# Nanobody variants against a glutaredoxin family protein

The target is a glutaredoxin family protein from Cystobacterineae.

Target sequence: MKVDIYSKPSCSLCDEAIDVVERVRARIPFELRIISILEDPAAMMAWRYDIPVVVMDGEPAFKHRVDEAAFEARLRRG

Starting nanobody, numbered sequentially along the chain: EVQLVESGGGVVQPGGSLRLSCAASGFIFSVGSMYWYRQAAGIERELIAFISRTGSTYYVDSVKGRFTISRDNSENTMYLQMNSLRAEDTGLYYCARAGGTIIGLIITFGPRFHWGQGTLVTVSS

The predicted pose of the binder on its target:
Amino acid sequence: MKVDIYSKPSCSLCDEAIDVVERVRARIPFELRIISILEDPAAMMAWRYDIPVVVMDGEPAFKHRVDEAAFEARLRRG
Amino acid sequence: EVQLVESGGGVVQPGGSLRLSCAASGFIFSVGSMYWYRQAAGIERELIAFISRTGSTYYVDSVKGRFTISRDNSENTMYLQMNSLRAEDTGLYYCARAGGTIIGLIITFGPRFHWGQGTLVTVSS
């Protein structure tokens, strides 16, 4: 399972989402990438008003906030 | 080479305090979360606390209010202050972290954690 979190500096919602994801990663291993949209023009165009965006195995799964139970359930299915 | 070395364990009486340290090298300390686990005899290793790259903290209920995790990015060191220790806190304490690489503005952490050797905490009368 690969998890990408699209974020930017000084983003409190992004920090909250990363914290949820990292809390789950302490129990369930997966690859994690934290990606700044500031140097990704495609992501900036697509999601600059939606960050944080959590992408799981290439599929956008959460925007703005991450429900921990839903995130864990998706990890266990995939 | 990634290395994590725990220290500060020892024997204390119930109600006592200990401060554990985790010295880290071989990766960029400041960009990732750091974790404390413990393992009591006959039990699987359990997460007890973590601290995020921004300093946000998480504690399991059994240690909340008694333990405080902190980090010093300039010294590549994480700490666990353990107060009001109880017999059930006896165990081997490990620090842990996924390795991280940075390419541009992308931070990548693999699925496996690196672990220290552990430091023993014994709480007994």
């Amino acid at each position: 399972m690969k998890v990408d979190i699209y974020s930017k500096p000084s983003c409190s919602l992004c920090d909250e989402a990363i914290d949820v994801v990292e809390r789950v990663r302490a129990r369930i291993p997966f690859e994690l990438r934290i990606i700044s949209i500031l140097e990704d023009p495609a992501a900036m165009m697509a999601w600059r008003y939606d960050i944080p965006v959590v992408v799981m195995d290439g599929e956008p799964a959460f925007k703005h906030r991450v429900d921990e139970a839903a995130f864990e359930a998706r990890l266990r299915r995939g | 080479e990634v290395q994590l070395v725990e220290s500060g364990g020892g024997v204390v009486q119930p109600g006592g305090s200990l401060r554990l340290s985790c010295a880290a090298s071989g990766f960029i300390f400041s960009v990732g979360s750091m974790y404390w686990y413990r393992q009591a005899a006959g039990i699987e290793r359990e997460l007890i606390a973590f601290i995020s790259r921004t300093g946000s903290t998480y504690y399991v209920d059994s240690v909340k209010g008694r333990f405080t995790i902190s980090r010093d990015n300039s010294e590549n060191t994480m700490y666990l202050q353990m107060n009001s220790l109880r017999a059930e806190d006896t165990g081997l304490y490990y620090c842990a972290r996924a390795g991280g690489t940075i390419i541009g503005l992308i931070i990548t952490f693999g699925p496996r954690f690196h672990w220290g050797q552990g430091t023993l905490v014994t709480v007994s009368s």

All structures and binding outcomes here are computed predictions, with no measurements behind them.

## CDR3 and the target's loops

Variant 1 makes the replacement R112Y in the starting design, the first incumbent. The binder's Arg112, in CDR3, has no steady contact with the target. How does R112Y look for binding?

Prediction: Promising, as modelled binding improves. Tyr112 rests against target Pro29, although the binder's Leu105 loses a backbone hydrogen bond to target Ser36. Aromatic rings pack well on proline, which probably explains the gain. This variant becomes the incumbent.

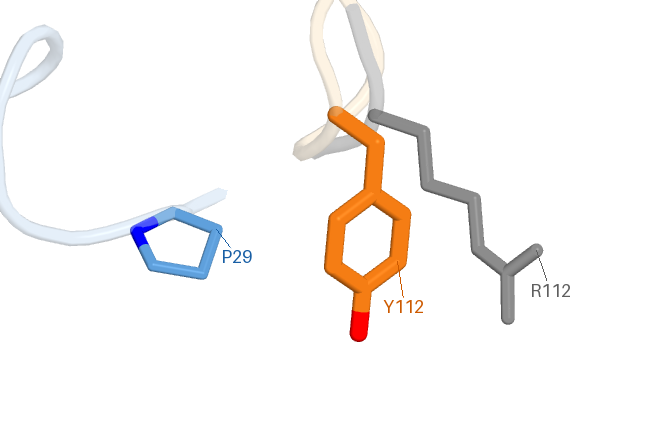
R112Y beside target Pro29, with the old side chain in gray, the new one in orange and the target in blue. The close-ups each come from a single predicted structure, whose polar contacts are dashed; the text goes by what most predictions agree on, which may be fewer bonds.

Variant 2 carries L105G. The binder's Leu105, in CDR3, lies against Glu39 in a target loop. Does L105G impair binding?

Prediction: No, it improves computed binding, and Gly105 is carried forward. The glycine makes no lasting contact, so the contacts do not explain the gain. Possibly a nonpolar leucine earns little beside a charged glutamate.

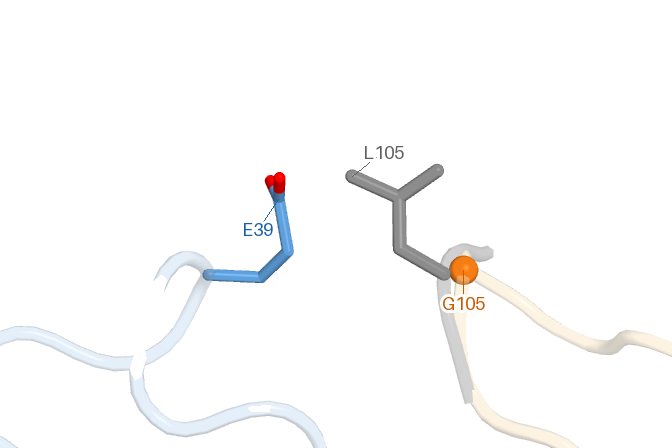
L105G beside target Glu39.

Variant 3 carries P111I. The binder's Pro111, in CDR3, nestles against target Pro29, Phe30 and Glu31, where a loop runs into a strand. Is P111I harmful or helpful?

Prediction: Very harmful, apparently, and Pro111 stays. Ile111 still touches target Phe30 and Glu31, but neither it nor Tyr112 reaches Pro29, and the binder's Phe109 leaves target Arg25. Proline's rigid ring probably shapes CDR3 so that its neighbors can also meet the target.

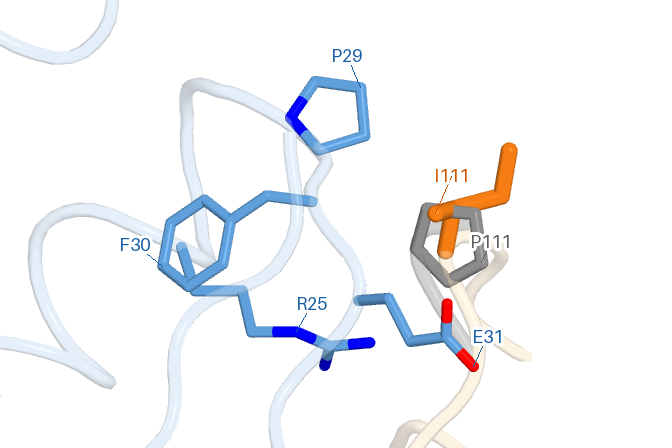
P111I with target Arg25, Pro29, Phe30 and Glu31.

## The target's helix and neighboring strand

Variant 4 carries F50Y+I107Y. The binder's Phe50, in CDR2, leans on Arg23 of the target helix, while Ile107, in CDR3, pairs its backbone with Ile34 of the target strand. How does F50Y+I107Y look for binding?

Prediction: Poor; expected binding deteriorates sharply, and the incumbent stands. Both tyrosines keep the old contacts, and CDR2 gains hydrogen bonds to target Asp15 and Asp19. However, the binder's Ser33, Leu47 and Phe109 lose their packing against target Glu22, Ala26 and Arg25, respectively. The added bulk may shift the binder on the helix, though neither replacement can be blamed individually.

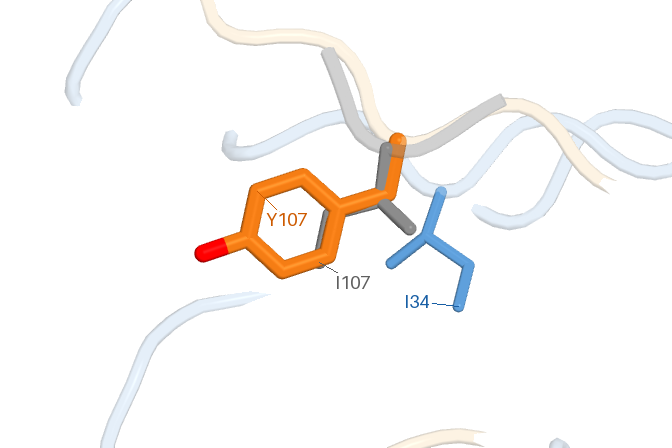
I107Y beside target Ile34.

Variant 5 carries S33N. The binder's Ser33, in CDR1, sits against Glu22 of the target helix. Does S33N impair binding?

Prediction: Yes, modelled binding is severely impaired, so the replacement is dropped. Asn33 still touches the same glutamate, and no change in contacts accounts for the loss. The space facing the helix may be too tight for the larger amide.

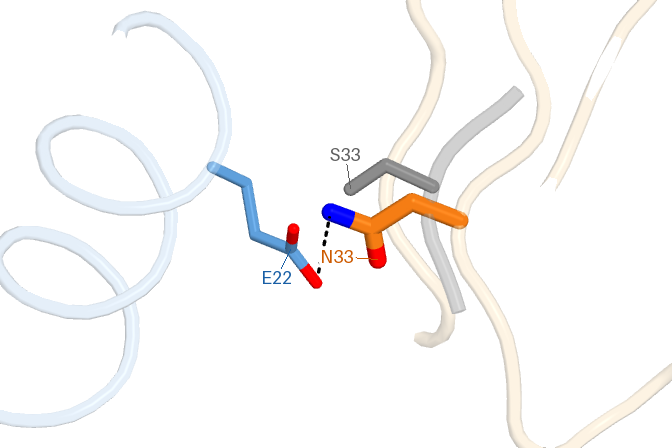
S33N beside target Glu22.

Variant 6 carries I106W+F109Y in CDR3. The binder's Ile106 lies across target Arg33 and Ile35. Its Phe109 touches target Arg25 and Leu32 and shares a backbone hydrogen bond with the latter. Is the pair harmful or helpful?

Prediction: Very harmful, it appears, and the incumbent holds. The binder cannot be placed reliably on the target, so no new contacts can be read. Both replacements enlarge side chains along the paired strands, and either could disturb the fit.

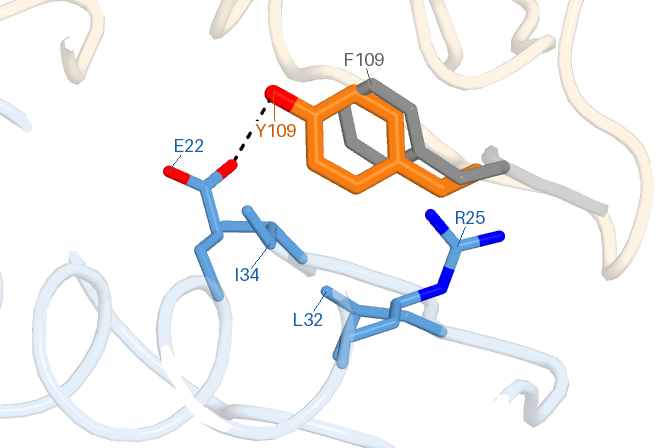
F109Y with target Glu22, Arg25, Leu32 and Ile34.

Variant 7 carries S33G+G105L. The binder's Ser33 touches target Glu22, whereas Gly105 has no regular partner. How does S33G+G105L look for binding?

Prediction: Promising, with better computed binding, and both replacements enter the incumbent. The Gly33 backbone hydrogen-bonds to target Glu22, and Leu105 again meets target Glu39. The binder's Ser52 gains a hydrogen bond to target Asp19, while Phe109 loses contact with target Arg25.

With leucine restored, this design differs only by S33G from variant 1, which it outranks, so Gly33 earns the credit for that difference. Removing the side chain probably lets the glutamate approach the binder's backbone, consistent with the poor showing of asparagine.

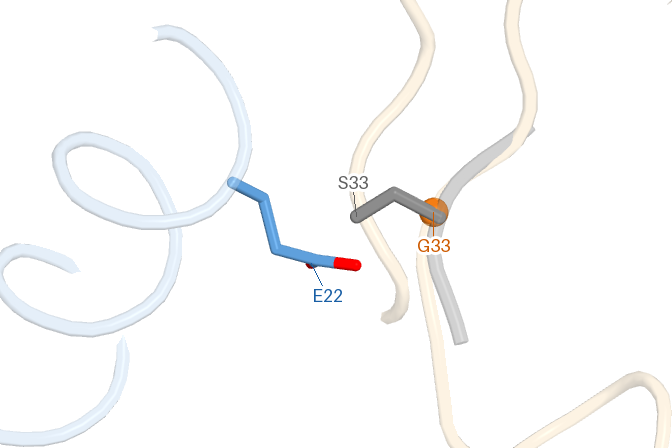
S33G beside target Glu22.

## CDR3 around target Arg25 and Leu32

Variant 8 carries G110S. The binder's Gly110 hydrogen-bonds through its backbone to Arg25 of the target helix. Does G110S impair binding?

Prediction: Yes, binding is expected to suffer, and Gly110 stays. Ser110 keeps the hydrogen bond, but the binder's Ala98 loses contact with target Arg25. New packing of Tyr37 on target Ala26 and Thr108 on target Arg33 does not compensate. The loop may need a backbone shape that glycine adopts most easily.

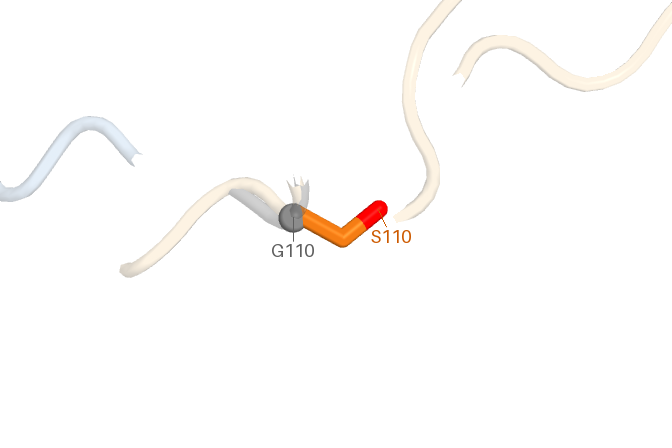
G110S, with no target residue near enough to be drawn.

Variant 9 carries G110E, putting an acid at the same binder position, whose backbone bonds to target Arg25. Is G110E harmful or helpful?

Prediction: Harmful, apparently, and the incumbent is unchanged. The backbone bond survives, and the surrounding contacts shift just as they do with serine. No salt bridge to the arginine appears. Since two different side chains act alike, the likely cost is the loss of glycine itself.

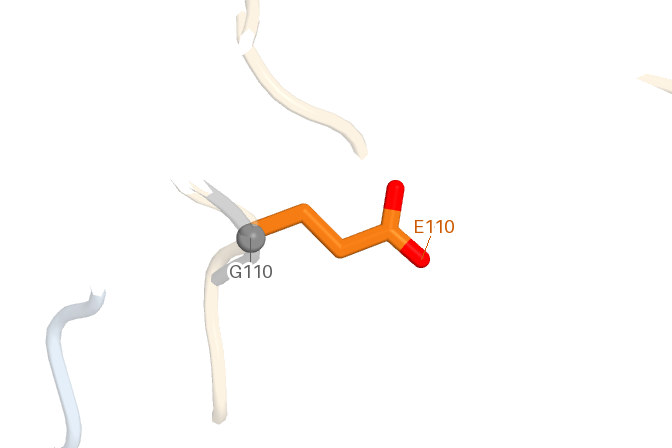
G110E, with no target residue near enough to be drawn.

Variant 10 carries F109K. The binder's Phe109 rests on target Leu32, and their backbones are hydrogen-bonded. How does F109K look for binding?

Prediction: Poor; modelled binding deteriorates greatly, and Phe109 is retained. No dependable bound arrangement emerges. Lysine could in principle make the same backbone bond, so the trouble probably lies in exchanging a flat nonpolar ring for a flexible, charged chain near target Leu32 and the positive Arg25.

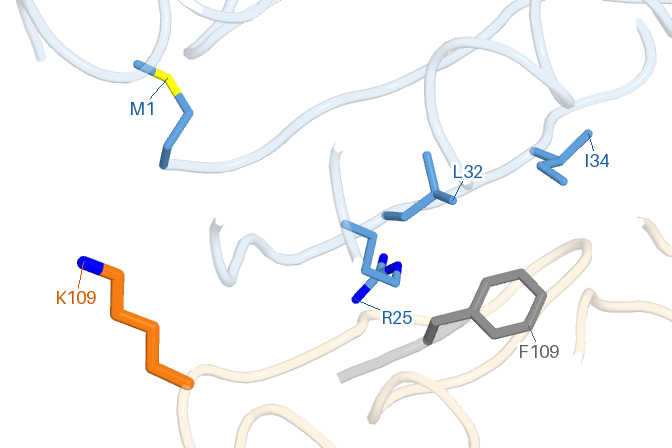
F109K laid onto the earlier design's pose, with target Met1, Arg25, Leu32 and Ile34.

## CDR2 at the acidic patch, CDR3 along the strand

Variant 11 carries S56D+Y112K. The binder's Ser56, in CDR2, hydrogen-bonds to Asp19 of the target helix, and Tyr112 covers target Pro29. Does S56D+Y112K impair binding?

Prediction: Yes, computed binding is badly impaired, and neither replacement is kept. Asp56 puts a negative charge next to target Asp19, Lys112 finds no stable partner, and Ala98 parts from target Arg25. Charge repulsion and lost ring packing are both plausible causes, but their shares cannot be separated.

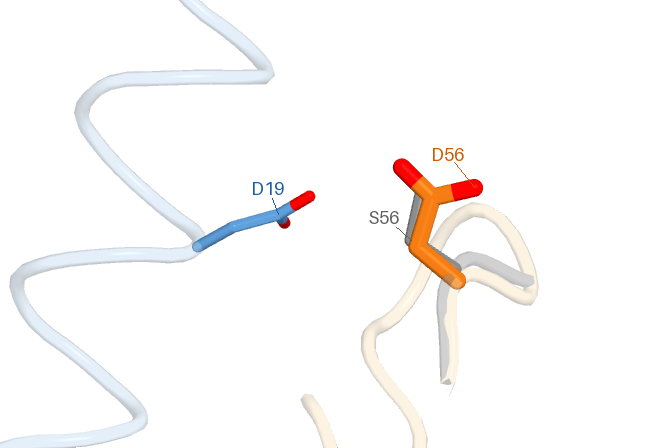
S56D beside target Asp19.

Variant 12 carries I106F. The binder's Ile106 spans Arg33 and Ile35 on one face of the target strand. Is I106F harmful or helpful?

Prediction: Very harmful, it seems, so Ile106 remains. The model settles on no trustworthy complex. Phenylalanine is also hydrophobic, which suggests that this site needs the compact, branched shape of isoleucine, a residue well suited to strands. The result with tryptophan in variant 6 fits that reading.

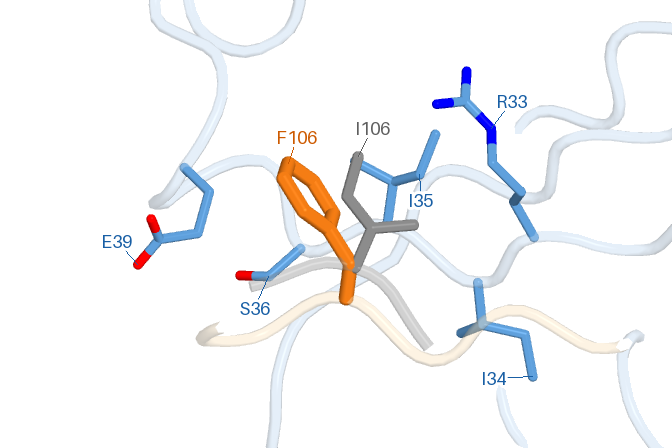
I106F with target Arg33, Ile34, Ile35, Ser36 and Glu39.

Variant 13 carries S52N+G110D. The binder's Ser52, in CDR2, hydrogen-bonds to target Asp19, and the Gly110 backbone to target Arg25. How does S52N+G110D look for binding?

Prediction: Poor; expected binding falls steeply, and the incumbent stands. Both hydrogen bonds persist, Asn52 also presses against target Asp19, and Thr108 packs against target Arg33. Yet the binder's Ser56 loses its bond to Asp19, and Ala98 its contact with Arg25. Asparagine may crowd out the nearby serine, adding to the likely cost of losing Gly110, though neither effect is isolated here.

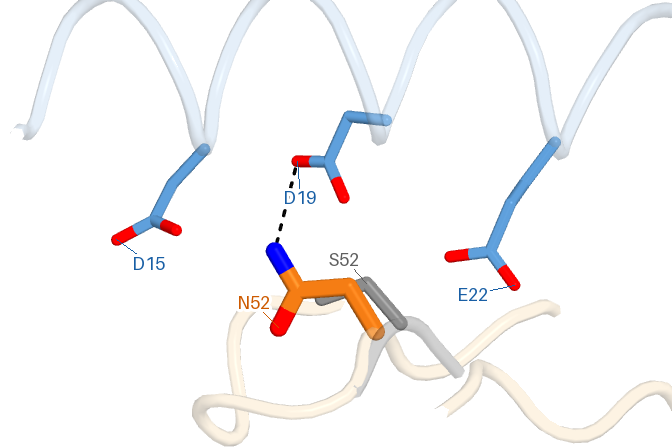
S52N with target Asp15, Asp19 and Glu22.

## CDR3 across the helix, loop and strand

Variant 14 carries F113W. The binder's Phe113 lies against Arg25 and Ala26 of the target helix. Does F113W impair binding?

Prediction: Yes, modelled binding is severely impaired, and Phe113 is kept. The binder's position becomes too uncertain to assign contacts. Tryptophan preserves the aromatic character, but its double ring is probably too large for the space beside the helix.

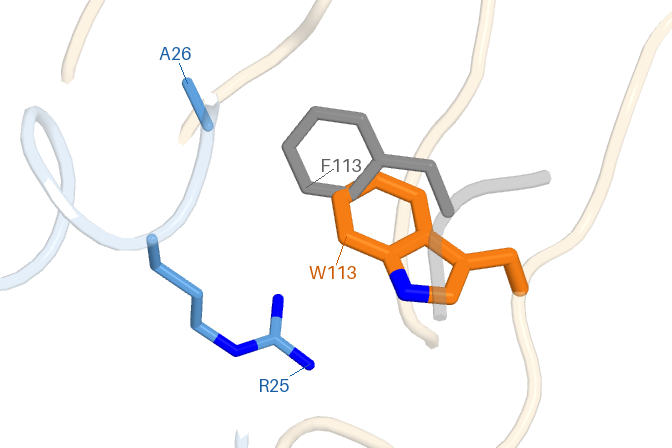
F113W with target Arg25 and Ala26.

Variant 15 carries T108D+F109Y. The binder's Thr108 only grazes target Leu32 and Arg33, while Phe109 holds Leu32 through packing and a backbone hydrogen bond. Is the pair harmful or helpful?

Prediction: Very harmful, apparently, and both replacements are dropped. No convincing bound structure results. Aspartate is a poor strand former, and tyrosine may push a hydroxyl into a nonpolar site. F109Y is also present in variant 6, which makes it suspect, but neither variant tests it alone.

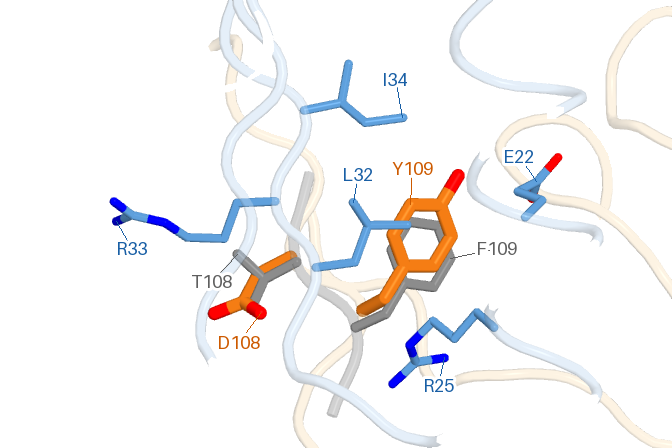
T108D+F109Y with target Glu22, Arg25, Leu32, Arg33 and Ile34.

Variant 16 carries A98D+P111H. The binder's Ala98, at the base of CDR3, touches target Arg25, and Pro111 fits against target Pro29, Phe30 and Glu31. How does A98D+P111H look for binding?

Prediction: Poor; computed binding deteriorates sharply, and the incumbent holds. Asp98 forms a salt bridge with target Arg25, His111 hydrogen-bonds to target Glu31, and CDR2 adds contacts on the helix. However, the proline's packing is gone, and the binder's Tyr35 and Tyr37 lose their hydrogen bonds to the target backbone at Glu22 and Ala26. Together, the new polar contacts seem to come at the expense of the overall fit.

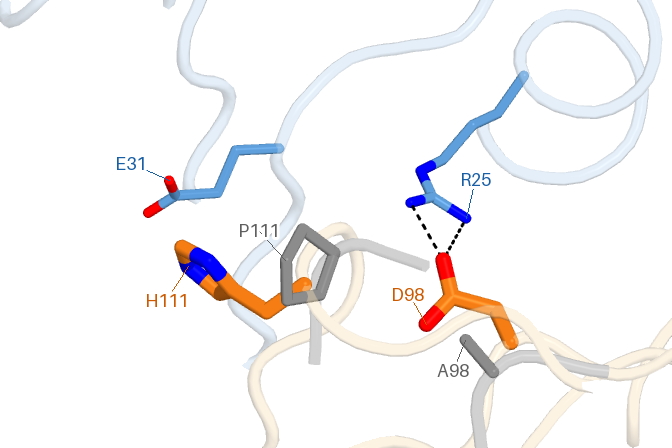
A98D+P111H with target Arg25 and Glu31, the old binder laid onto the new pose.

Variant 17 carries I107F. The binder's Ile107 meets target Ile34 through both side-chain packing and a backbone hydrogen bond. Does I107F impair binding?

Prediction: Yes, binding is expected to be much weaker, so Ile107 stays. Phe107 keeps the hydrogen bond but loses the packing. The binder gains contacts with target Arg33 and Ser36, while its Tyr35 and Tyr112 stop packing against target Glu22 and Pro29. As may happen with tyrosine in variant 4, the ring probably fits poorly and shifts the surrounding interface.

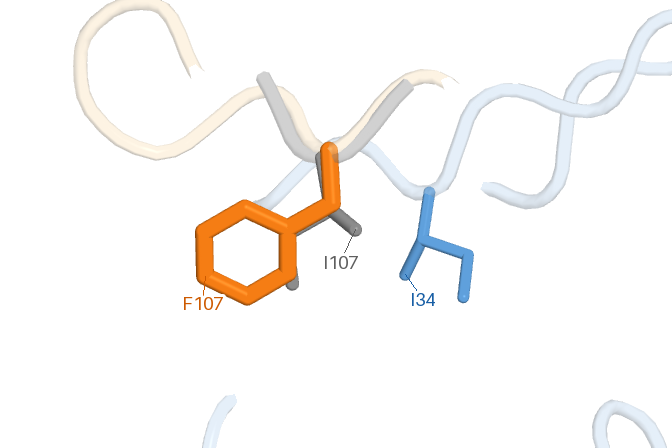
I107F beside target Ile34.

Variant 18 carries P111A, placing a small side chain where the binder's proline meets target Pro29, Phe30 and Glu31. Is P111A harmful or helpful?

Prediction: Very harmful, it appears, and the proline is retained. Ala111 reaches only target Phe30. With both smaller and larger replacements faring badly, proline's ring shape and backbone restraint probably matter more than size alone.

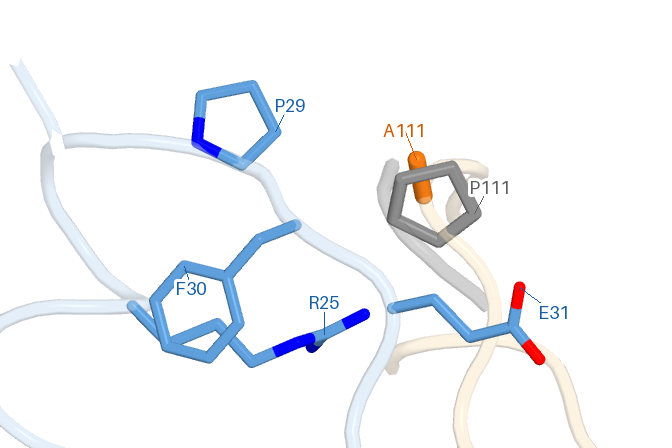
P111A with target Arg25, Pro29, Phe30 and Glu31.

## The whole interface

The best design is variant 7, which differs from the start by S33G+R112Y, with Leu105 restored. It is predicted to bind far better than the starting design, and its interface is modelled with confidence.

Final sequence: EVQLVESGGGVVQPGGSLRLSCAASGFIFSVGGMYWYRQAAGIERELIAFISRTGSTYYVDSVKGRFTISRDNSENTMYLQMNSLRAEDTGLYYCARAGGTIIGLIITFGPYFHWGQGTLVTVSS

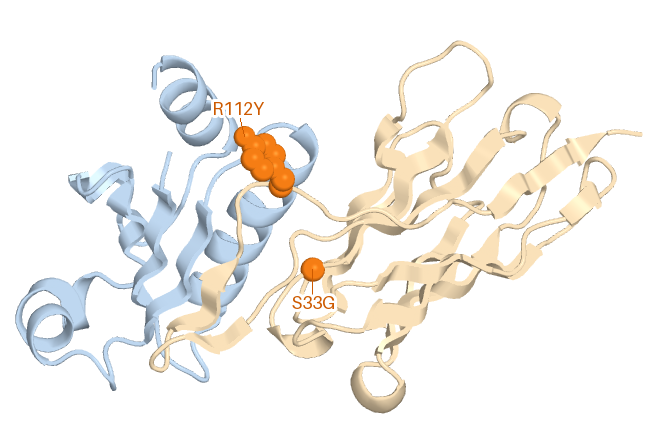
The final complex, with the target in pale blue, the binder in pale orange and the side chains that differ from the start as orange spheres.

Along the target strand, the predictions favor a CDR3 that pairs backbones with target Leu32 and Ile34 and supplies closely fitting nonpolar side chains: branched isoleucines at binder positions 106 and 107, and phenylalanine at 109. They then favor glycine at 110, proline at 111, a tyrosine at 112 to cover target Pro29, and phenylalanine at 113 against target Arg25 and Ala26. Position 105 is more forgiving.

Along the target helix, they favor glycine at binder position 33, facing target Glu22, and small neutral hydrogen-bond donors at 52 and 56, facing target Asp19. The best model also keeps Tyr35 and Tyr37 bonded to the helix backbone and Arg53 paired with target Asp15, although no variant tests these binder residues.

The predictions disfavor aromatic rings in place of the two isoleucines, extra bulk at 33 or 113, lysine at 109, a side chain at 110 and the loss of Pro111. Less certainly, they disfavor an acid facing target Asp19. On this target, they reward a close fit more than added polar contacts.